# Mutating an antibody Fv against a DUF5133 domain-containing protein

The target is a DUF5133 domain-containing protein from Actinomycetes.

Target sequence: MLVPDPKVVRQLLTRYATLRIAHAEKETPRTAQDLAEVGNALCALMGVTCVHEAIAAADEVLLAAGRRTGTAAGGERDLPLAV

Starting antibody Fv, numbered sequentially along each chain: VH: QVQLVQSGAEVKKPGASVKVSCKASGYTFTKNIINWMRQAPGQGLEWMGWILPEYDYSTYADKFQGRVTFTLDTSISTAYMELSRLRSDDTAVYYCARQMNDGSNALDYWGQGTLVTVSS VL: DVVMTQSPLSLPVTLGQPASISCRSSQSLLNSDGRNFLHWYLQKPGQSPQLLIYLASNRFSGVPDRFSGSGSGTDFTLKISRVEAEDVGVYYCMQSPNVPKTFGQGTKLEIK

Predicted starting complex, target first:
């Protein structure tokens, strides 16, 4: 299995975290749907069917990518916050 | 009224490339993964890969890695599949299909298919 | 790759009689959340495949209730309670979560 591109993994994980916060602040059918859609995309990207497993796998990819580069890249999106 | 409409049949020589289009309507194009399959005459279905349109990110089956490329034009809700270095055993009907976004990963709507014939 | 094996490959049926198609996967398709990631498609003559059943047992929108799916883990069954002329075609099972997605060889249902 190919390792997903860390840039895409970071983008998708960050969007999931953002939507989770938005949904927690204001629970609407729109935010629930958006969260579910991003969660499904993250699961597909990580090759799993459960969002907790997808988040854990995504974190591993980002940690491995951070060790390989050893630098904080300016202009890149921040790593997702712990929820 | 979700609909995927593909480009017309093509005849190619070995060594050429083909680009098949898949235009989506009736839903928000970026919300669903698009899968590509093919079916050789009288044969079963073979998955080629998928594209995540919002992030322009593709995964290819190992068999096609290096020969296939998925691209998009989100302004016209269209996905493309390009297959290069064609061989006679690439003769098939090529399908695009929308992946459900409910976590099931089922392919709920399919294009009508595009016959690509590769002959010398 | 997950190998999907269908039986029978050819299924002649008398109109109005039941039909049953088996699909076996080389590894379990049962997810930790209890869902089985196995789907059934029908390809009518000259048409593209259409979704019938998803997640082993859920009928897709517009699919008649004479179609039902069952099974878990590695063994799955599609049943048609009373075959109609419009049911003619090739039936495929597909597993979805594993890359590559893989299909069974197909079961050709014909009216005899």
């Amino acid at each position: 299995m190919l390792v997903p591109d860390p840039k895409v993994v970071r983008q998708l994980l960050t969007r999931y975290a953002t939507l989770r916060i938005a949904h927690a602040e204001k629970e609407t059918p729109r935010t629930a749907q958006d969260l579910a859609e991003v969660g499904n995309a993250l699961c597909a990207l990580m090759g799993v069917t459960c969002v907790h497993e997808a988040i854990a796998a995504a974190d591993e990819v980002l940690l491995a990518a951070g060790r390989r580069t050893g630098t904080a890249a300016g202009g890149e999106r921040d790593l997702p916050l712990a929820v | 009224q979700v609909q995927l409409v593909q480009s017309g049949a093509e005849v190619k020589k070995p060594g050429a490339s083909v680009k098949v289009s898949c235009k989506a309507s009736g839903y928000t194009f970026t919300k669903n993964i698009i899968n590509w399959m093919r079916q050789a005459p009288g044969q079963g279905l073979e998955w080629m890969g998928w594209i995540l349109p919002e992030y322009d990110y593709s995964t290819y089956a190992d068999k096609f890695q290096g020969r296939v490329t998925f691209t998009l034009d989100t302004s016209i809700s269209t996905a493309y599949m390009e297959l290069s270095r064609l061989r006679s055993d690439d003769t098939a009907v090529y399908y695009c299909a929308r992946q459900m976004n409910d976590g099931s990963n089922a392919l709920d709507y399919w294009g009508q298919g595009t016959l690509v014939t590769v002959s010398s | 790759d997950v190998v999907m094996t269908q039986s029978p490959l050819s299924l002649p049926v008398t109109l109005g009689q039941p039909a049953s198609i088996s699909c076996r996967s080389s590894q379990s398709l049962l997810n930790s959340d209890g869902r089985n990631f196995l789907h059934w498609y029908l390809q009518k003559p000259g048409q593209s495949p259409q979704l019938l059943i998803y997640l082993a047992s859920n009928r897709f929108s517009g699919v008649p209730d004479r179609f039902s799916g069952s099974g878990s883990g590695t063994d799955f069954t599609l049943k048609i309670s009373r075959v109609e002329a419009e049911d003619v075609g090739v039936y495929y099972c597909m597993q979805s979560p594993n890359v590559p997605k893989t299909f069974g060889q197909g079961t050709k249902l014909e009216i005899k």

Every structure and outcome here is a computed prediction, not a laboratory measurement.

## Heavy-chain K31H and D102T

This variant replaces heavy-chain K31 in CDR-H1 with histidine and heavy-chain D102 in CDR-H3 with threonine. The starting antibody has no reliable placement on the target, so neither residue has known contacts. The predicted interface after these mutations is less stable. The placement stays uncertain, leaving no structural explanation, and the starting design remains the parent sequence.

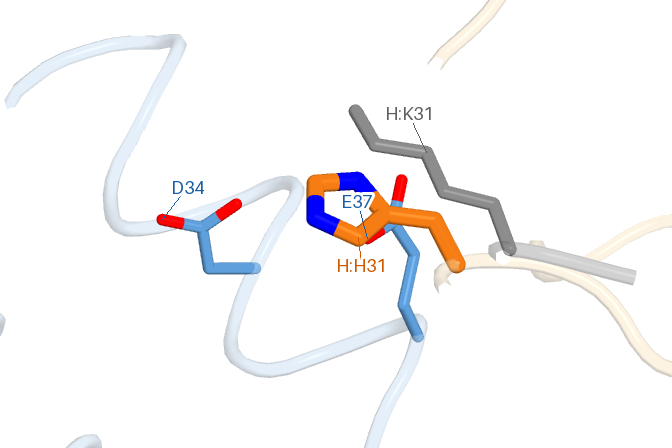
Heavy-chain K31H is shown with target D34 and E37, with the old side chain gray, the new one orange and target residues blue. Throughout, dashed lines are the polar contacts of just the one model drawn; the description keeps to bonds found in a majority of the models.

## Heavy-chain I33V

Valine shortens heavy-chain I33, a CDR-H1 residue with no assignable partners, by one carbon. The way I read the prediction, I33V is a loss for binding. No trustworthy contacts emerge to show why, and the parent sequence keeps isoleucine.

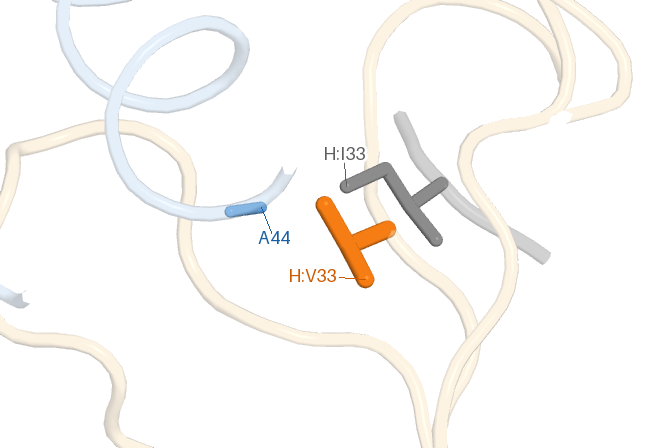
Heavy-chain I33V is shown with target A44.

## Light-chain P97L

Light-chain P97 in CDR-L3, whose contacts are also undefined, trades its rigid ring for leucine. As far as binding the target goes, P97L is predicted to be detrimental. The antibody still has no settled position, so the cause is unclear. The parent sequence is unchanged.

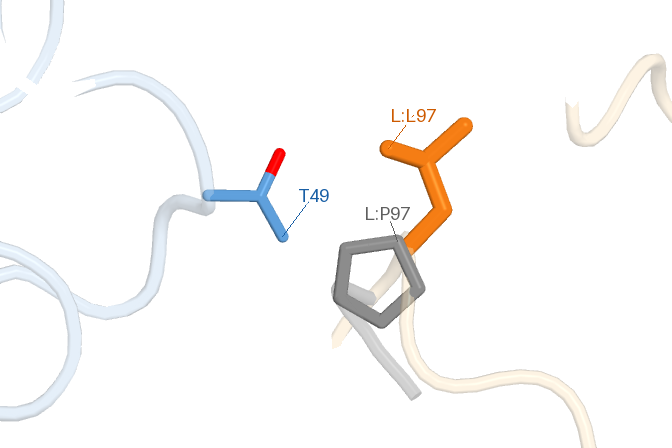
Light-chain P97L is shown with target T49, with the old binder laid onto the new pose.

## Heavy-chain E54R

Arginine reverses the charge of heavy-chain E54 in CDR-H2, which has no dependable contacts in the parent sequence. The modelled interface after E54R is more stable.

The antibody now takes up a defined position. Heavy-chain R54 forms a salt bridge with target E37 and lies against target R15, despite their shared positive charge. I infer that glutamate is repelled by E37, whereas arginine pairs with it well enough to offset the nearby R15. This variant becomes the parent sequence.

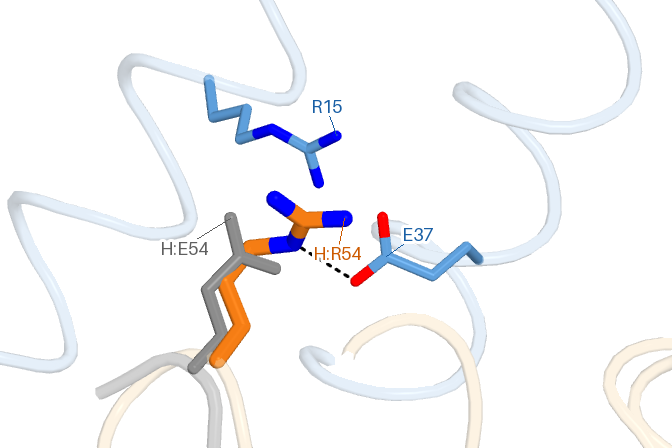
Heavy-chain E54R is shown with target R15 and E37.

## Heavy-chain R54F and light-chain F37Y

Phenylalanine replaces heavy-chain R54, the partner of target E37 and R15. Light-chain F37 in CDR-L1, which rests on target T49, gains a hydroxyl as tyrosine. I read the pair as a large loss for predicted binding. The defined placement disappears. Removing the salt bridge is a likely cause, though the tyrosine may contribute, and neither mutation is kept.

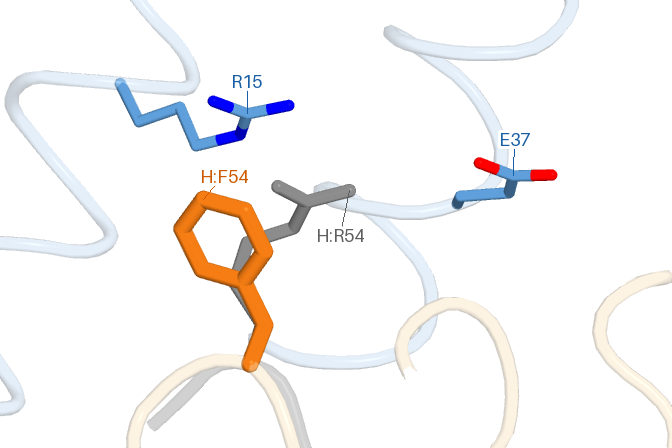
Heavy-chain R54F is shown with target R15 and E37.

## Heavy-chain R54D and light-chain F37G

Heavy-chain R54, paired with target E37, becomes aspartate, while light-chain F37, against target T49, becomes glycine. For binding the target, the combination is computed to be strongly detrimental. The antibody cannot be placed reliably. Aspartate may repel E37 and glycine leaves no side chain to cover T49, but these effects cannot be separated. The parent sequence stands.

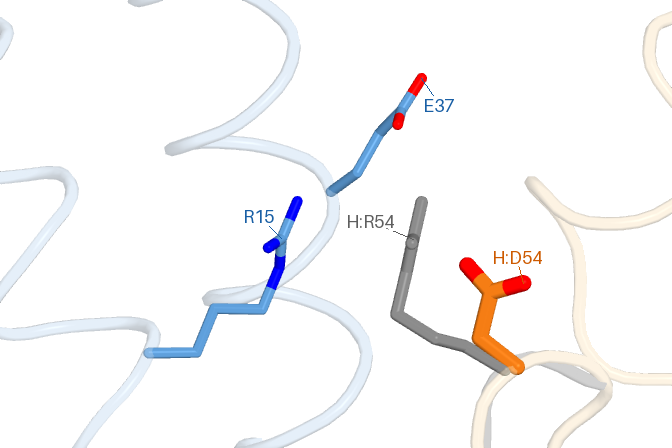
Heavy-chain R54D is shown with target R15 and E37.

## Heavy-chain Y57L

Leucine replaces heavy-chain Y57 in CDR-H2, which sits against target V8 and L45. The predicted interface after Y57L is far less stable. No clear binding geometry survives. Leucine is also hydrophobic, so I suspect that this nonpolar patch needs the reach and flat surface of the ring. Tyrosine stays.

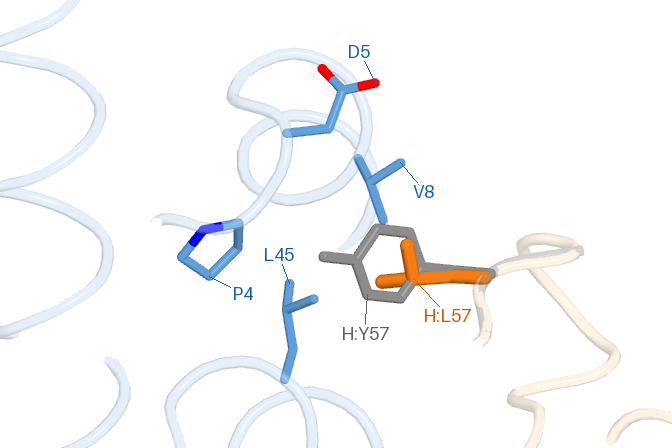
Heavy-chain Y57L is shown with target P4, D5, V8 and L45, with the variant laid onto the earlier design's pose.

## Heavy-chain I33Q

Heavy-chain I33, which now grazes target N40, A41 and A44, becomes glutamine. The way I see the prediction, I33Q is a major loss for binding. The new contacts cannot be resolved. A longer, polar side chain may fit poorly beside the alanines, or isoleucine may support the shape of its own loop. The mutation is dropped.

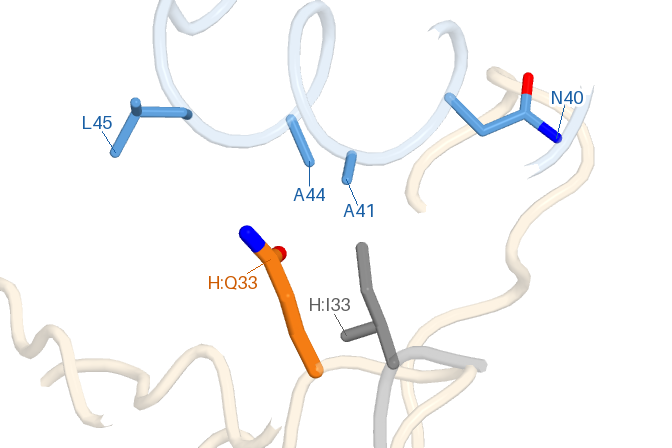
Heavy-chain I33Q is shown with target N40, A41, A44 and L45.

## Heavy-chain I33E and light-chain S32D

Acidic residues replace heavy-chain I33, lightly touching target N40, A41 and A44, and light-chain S32 in CDR-L1, which brushes target E53. As far as modelled binding goes, the pair is highly detrimental. The complex loses its defined arrangement. Burying a charge beside the alanines could be costly, as could bringing aspartate near E53. Neither mutation carries forward.

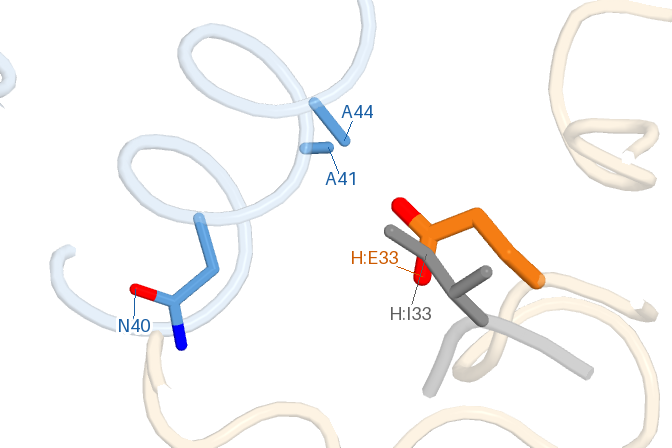
Heavy-chain I33E is shown with target N40, A41 and A44.

## Heavy-chain Y55L

Heavy-chain Y55 in CDR-H2 lies across the helical target residues V8, Q11 and L12, and here becomes leucine. The interface after Y55L is expected to be much less stable. The variant has no dependable placement. As at heavy-chain position 57, a compact branched side chain probably cannot cover the same surface as an aromatic ring. The parent sequence keeps Y55.

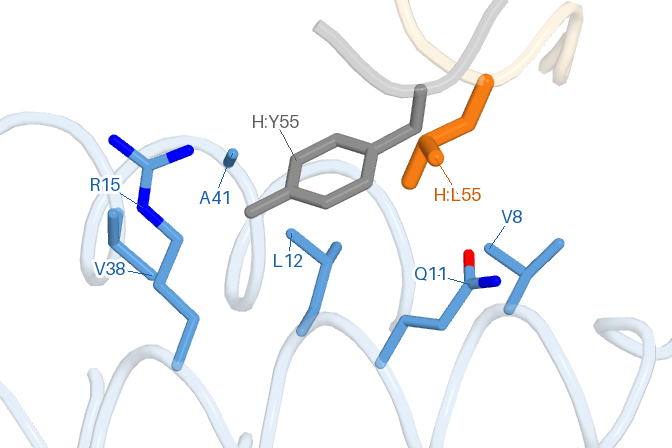
Heavy-chain Y55L is shown with target V8, Q11, L12, R15, V38 and A41.

## Heavy-chain R54G

Glycine removes the side chain of heavy-chain R54, which contacts target R15 and E37. I read R54G as a large loss for computed binding. The antibody's position becomes uncertain again. This single mutation supports the idea that arginine anchors the interface, although added backbone flexibility may also matter. R54 is retained.

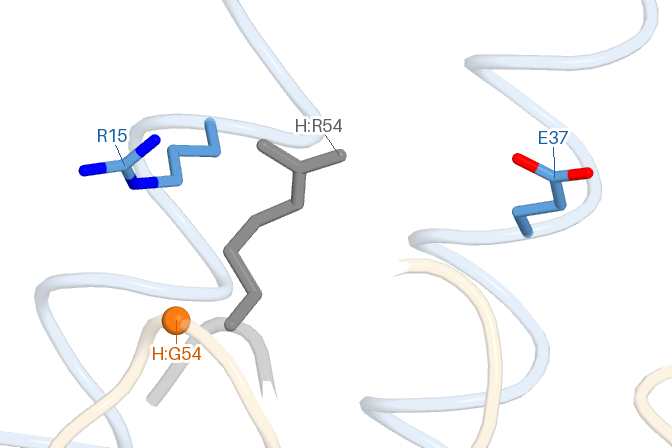
Heavy-chain R54G is shown with target R15 and E37.

## Heavy-chain T30Q and Y55L

Glutamine replaces heavy-chain T30 in CDR-H1, which just reaches target E37, and leucine again replaces heavy-chain Y55 over target V8, Q11 and L12. For binding, the pair is predicted to be severely detrimental. No reliable contacts remain. Y55L alone produces a large loss, so T30Q offers no evident rescue and its own effect is unknown. Both are discarded.

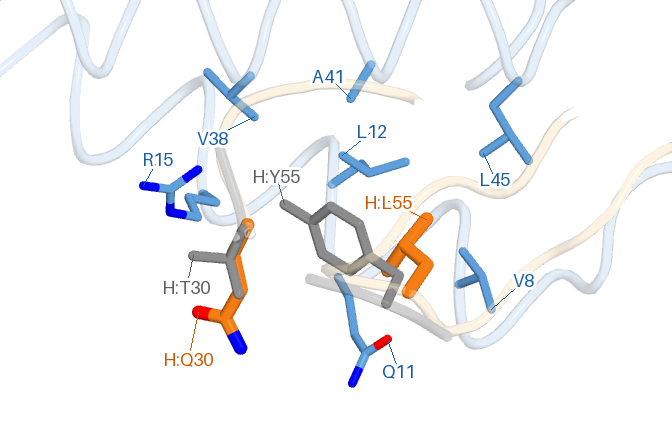
Heavy-chain Y55L and T30Q are shown with target residues including V8, Q11, L12 and R15, with the variant laid onto the earlier design's pose.

## Light-chain D33E

Light-chain D33 in CDR-L1 makes no consistent contact with the target. Glutamate keeps its charge and adds one methylene. The predicted interface after D33E is far more stable.

Light-chain E33 now rests against target C50, in a loop, and neighboring light-chain S32 gains a hydrogen bond to target E53. Since the charge is unchanged, the likely explanation is reach: the longer side chain meets C50 and may settle CDR-L1 where the serine can bond. This variant becomes the parent sequence.

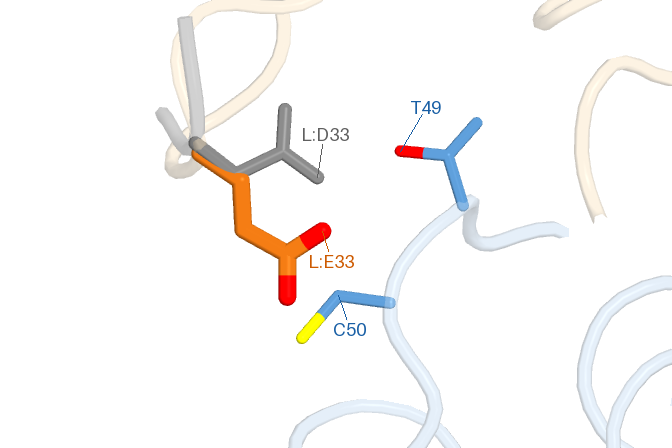
Light-chain D33E is shown with target T49 and C50.

## Heavy-chain R54K and N101V

Lysine replaces heavy-chain R54, which bridges to target E37 and leans on R15. Valine replaces heavy-chain N101 in CDR-H3, which touches target E37 and hydrogen-bonds to N40. The way I see it, the pair is a predicted loss for binding.

The antibody stays in place, and heavy-chain K54 still lies against the positive target R15, but without the salt bridge. Heavy-chain V101 only skims target A36 and N40, and the hydrogen bond is gone. Either missing interaction could explain the result, and the parent sequence keeps both residues.

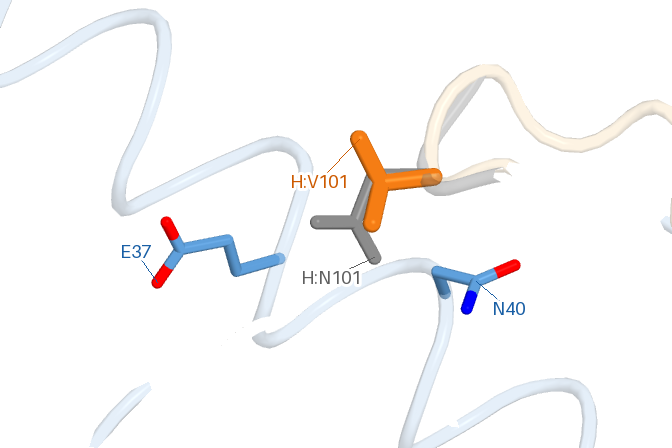
Heavy-chain N101V is shown with target E37 and N40.

## Heavy-chain K31R and light-chain P97L

Heavy-chain K31 becomes arginine and light-chain P97 becomes leucine. The lysine forms a salt bridge with target D34, hydrogen-bonds to Q33 and lies against E37, near the like-charged R30. The proline makes only glancing contact with target G47 and T49. As far as binding the target goes, the pair is predicted to be beneficial.

Heavy-chain R31 bridges to both target D34 and E37, giving up the Q33 bond and remaining near R30. Light-chain L97 sits against target T49. Elsewhere, heavy-chain R54 gains packing against target E37 as heavy-chain N101 loses it, and heavy-chain Y55 gains a hydrogen bond to target R15.

Arginine's broad charged group plausibly suits the neighboring acids, and leucine may fill space beside T49, but neither can take sole credit. P97L alone is unfavorable in the starting design, so either its effect depends on context or K31R outweighs it. Both enter the parent sequence.

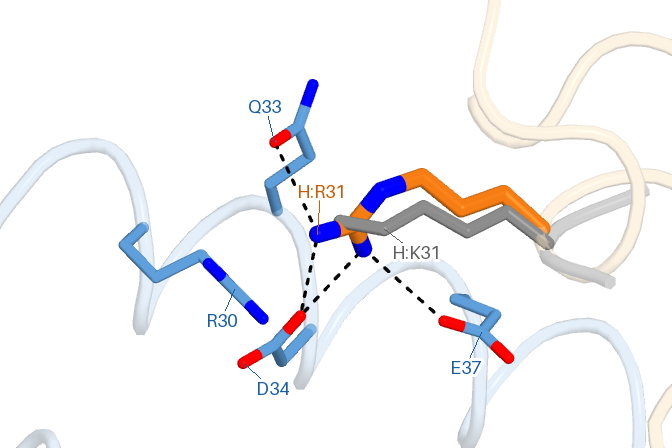
Heavy-chain K31R is shown with target R30, Q33, D34 and E37.

## Heavy-chain L52Y and N101D

Tyrosine replaces heavy-chain L52 in CDR-H2, which covers target A41, and aspartate replaces heavy-chain N101, the hydrogen-bond partner of target N40. The modelled interface after these mutations is far less stable. The antibody no longer has a clear position. Tyrosine may crowd the helix at A41, or aspartate may be repelled by target E37. Neither is kept.

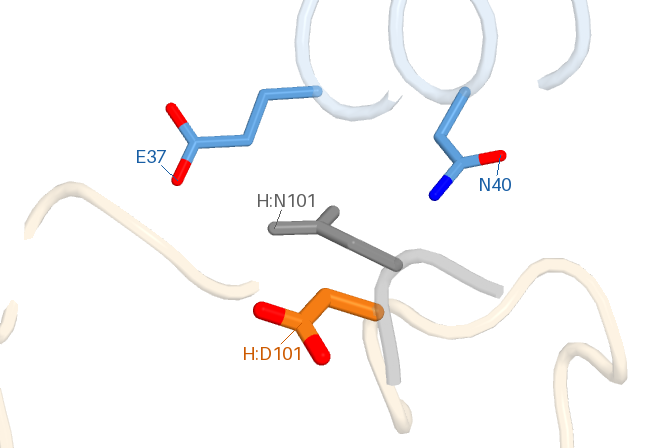
Heavy-chain N101D is shown with target E37 and N40.

## Light-chain S96G

Light-chain S96 in CDR-L3, in marginal contact with target T49, becomes glycine. The way I read the prediction, S96G is a non-event for binding. Glycine grazes T49 much as serine does, suggesting that the hydroxyl contributes little. The parent sequence keeps serine.

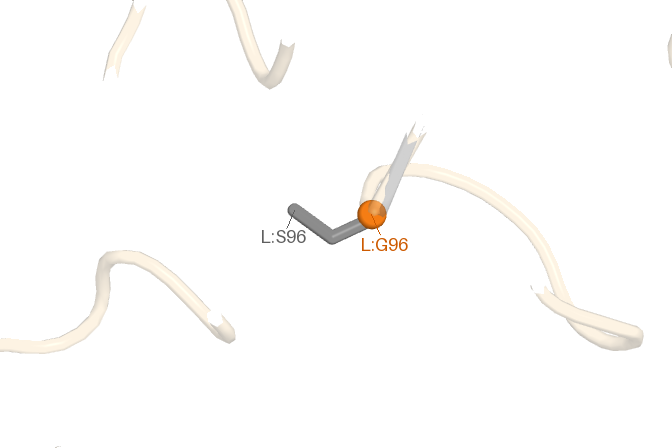
Light-chain S96G is shown with no target residue close enough to be drawn.

## The best design and what the predictions favor

The best design carries heavy-chain K31R and E54R with light-chain D33E and P97L. Its predicted binding is far better than that of the start, and its interface is modelled with confidence.

Final sequence: VH: QVQLVQSGAEVKKPGASVKVSCKASGYTFTRNIINWMRQAPGQGLEWMGWILPRYDYSTYADKFQGRVTFTLDTSISTAYMELSRLRSDDTAVYYCARQMNDGSNALDYWGQGTLVTVSS VL: DVVMTQSPLSLPVTLGQPASISCRSSQSLLNSEGRNFLHWYLQKPGQSPQLLIYLASNRFSGVPDRFSGSGSGTDFTLKISRVEAEDVGVYYCMQSLNVPKTFGQGTKLEIK

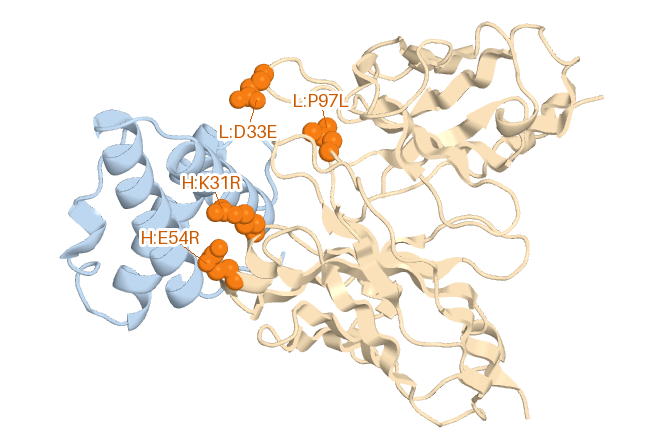
The whole final complex is shown with the target pale blue, the binder pale orange and the side chains that differ from the start as orange spheres.

The predictions favor arginine at heavy-chain positions 31 and 54, facing the target's acidic D34 and E37. The evidence is strongest at 54, where glutamate and glycine each fare worse in single-mutation comparisons and lysine, in a double mutant, misses the salt bridge.

On the target's helices, they favor aromatic heavy-chain Y55 against Q11, L12 and R15, and Y57 against V8 and L45. Hydrophobic heavy-chain W50 and L52 cover target A44 and A41, while the neutral amide of heavy-chain N101 bonds to target N40.

On the light chain, they favor E33, long enough to reach target C50, beside S32 bonding to target E53. Target T49 takes a hydrogen bond from light-chain N31 and nonpolar packing from light-chain F37 and L97.

The clearest things to avoid are leucine in place of heavy-chain Y55 or Y57, loss of heavy-chain R54, and a smaller or polar replacement for heavy-chain I33, however light its contacts appear. Paired mutations also suggest, less firmly, avoiding extra bulk at heavy-chain 52, valine or aspartate at heavy-chain 101, and replacement of light-chain F37.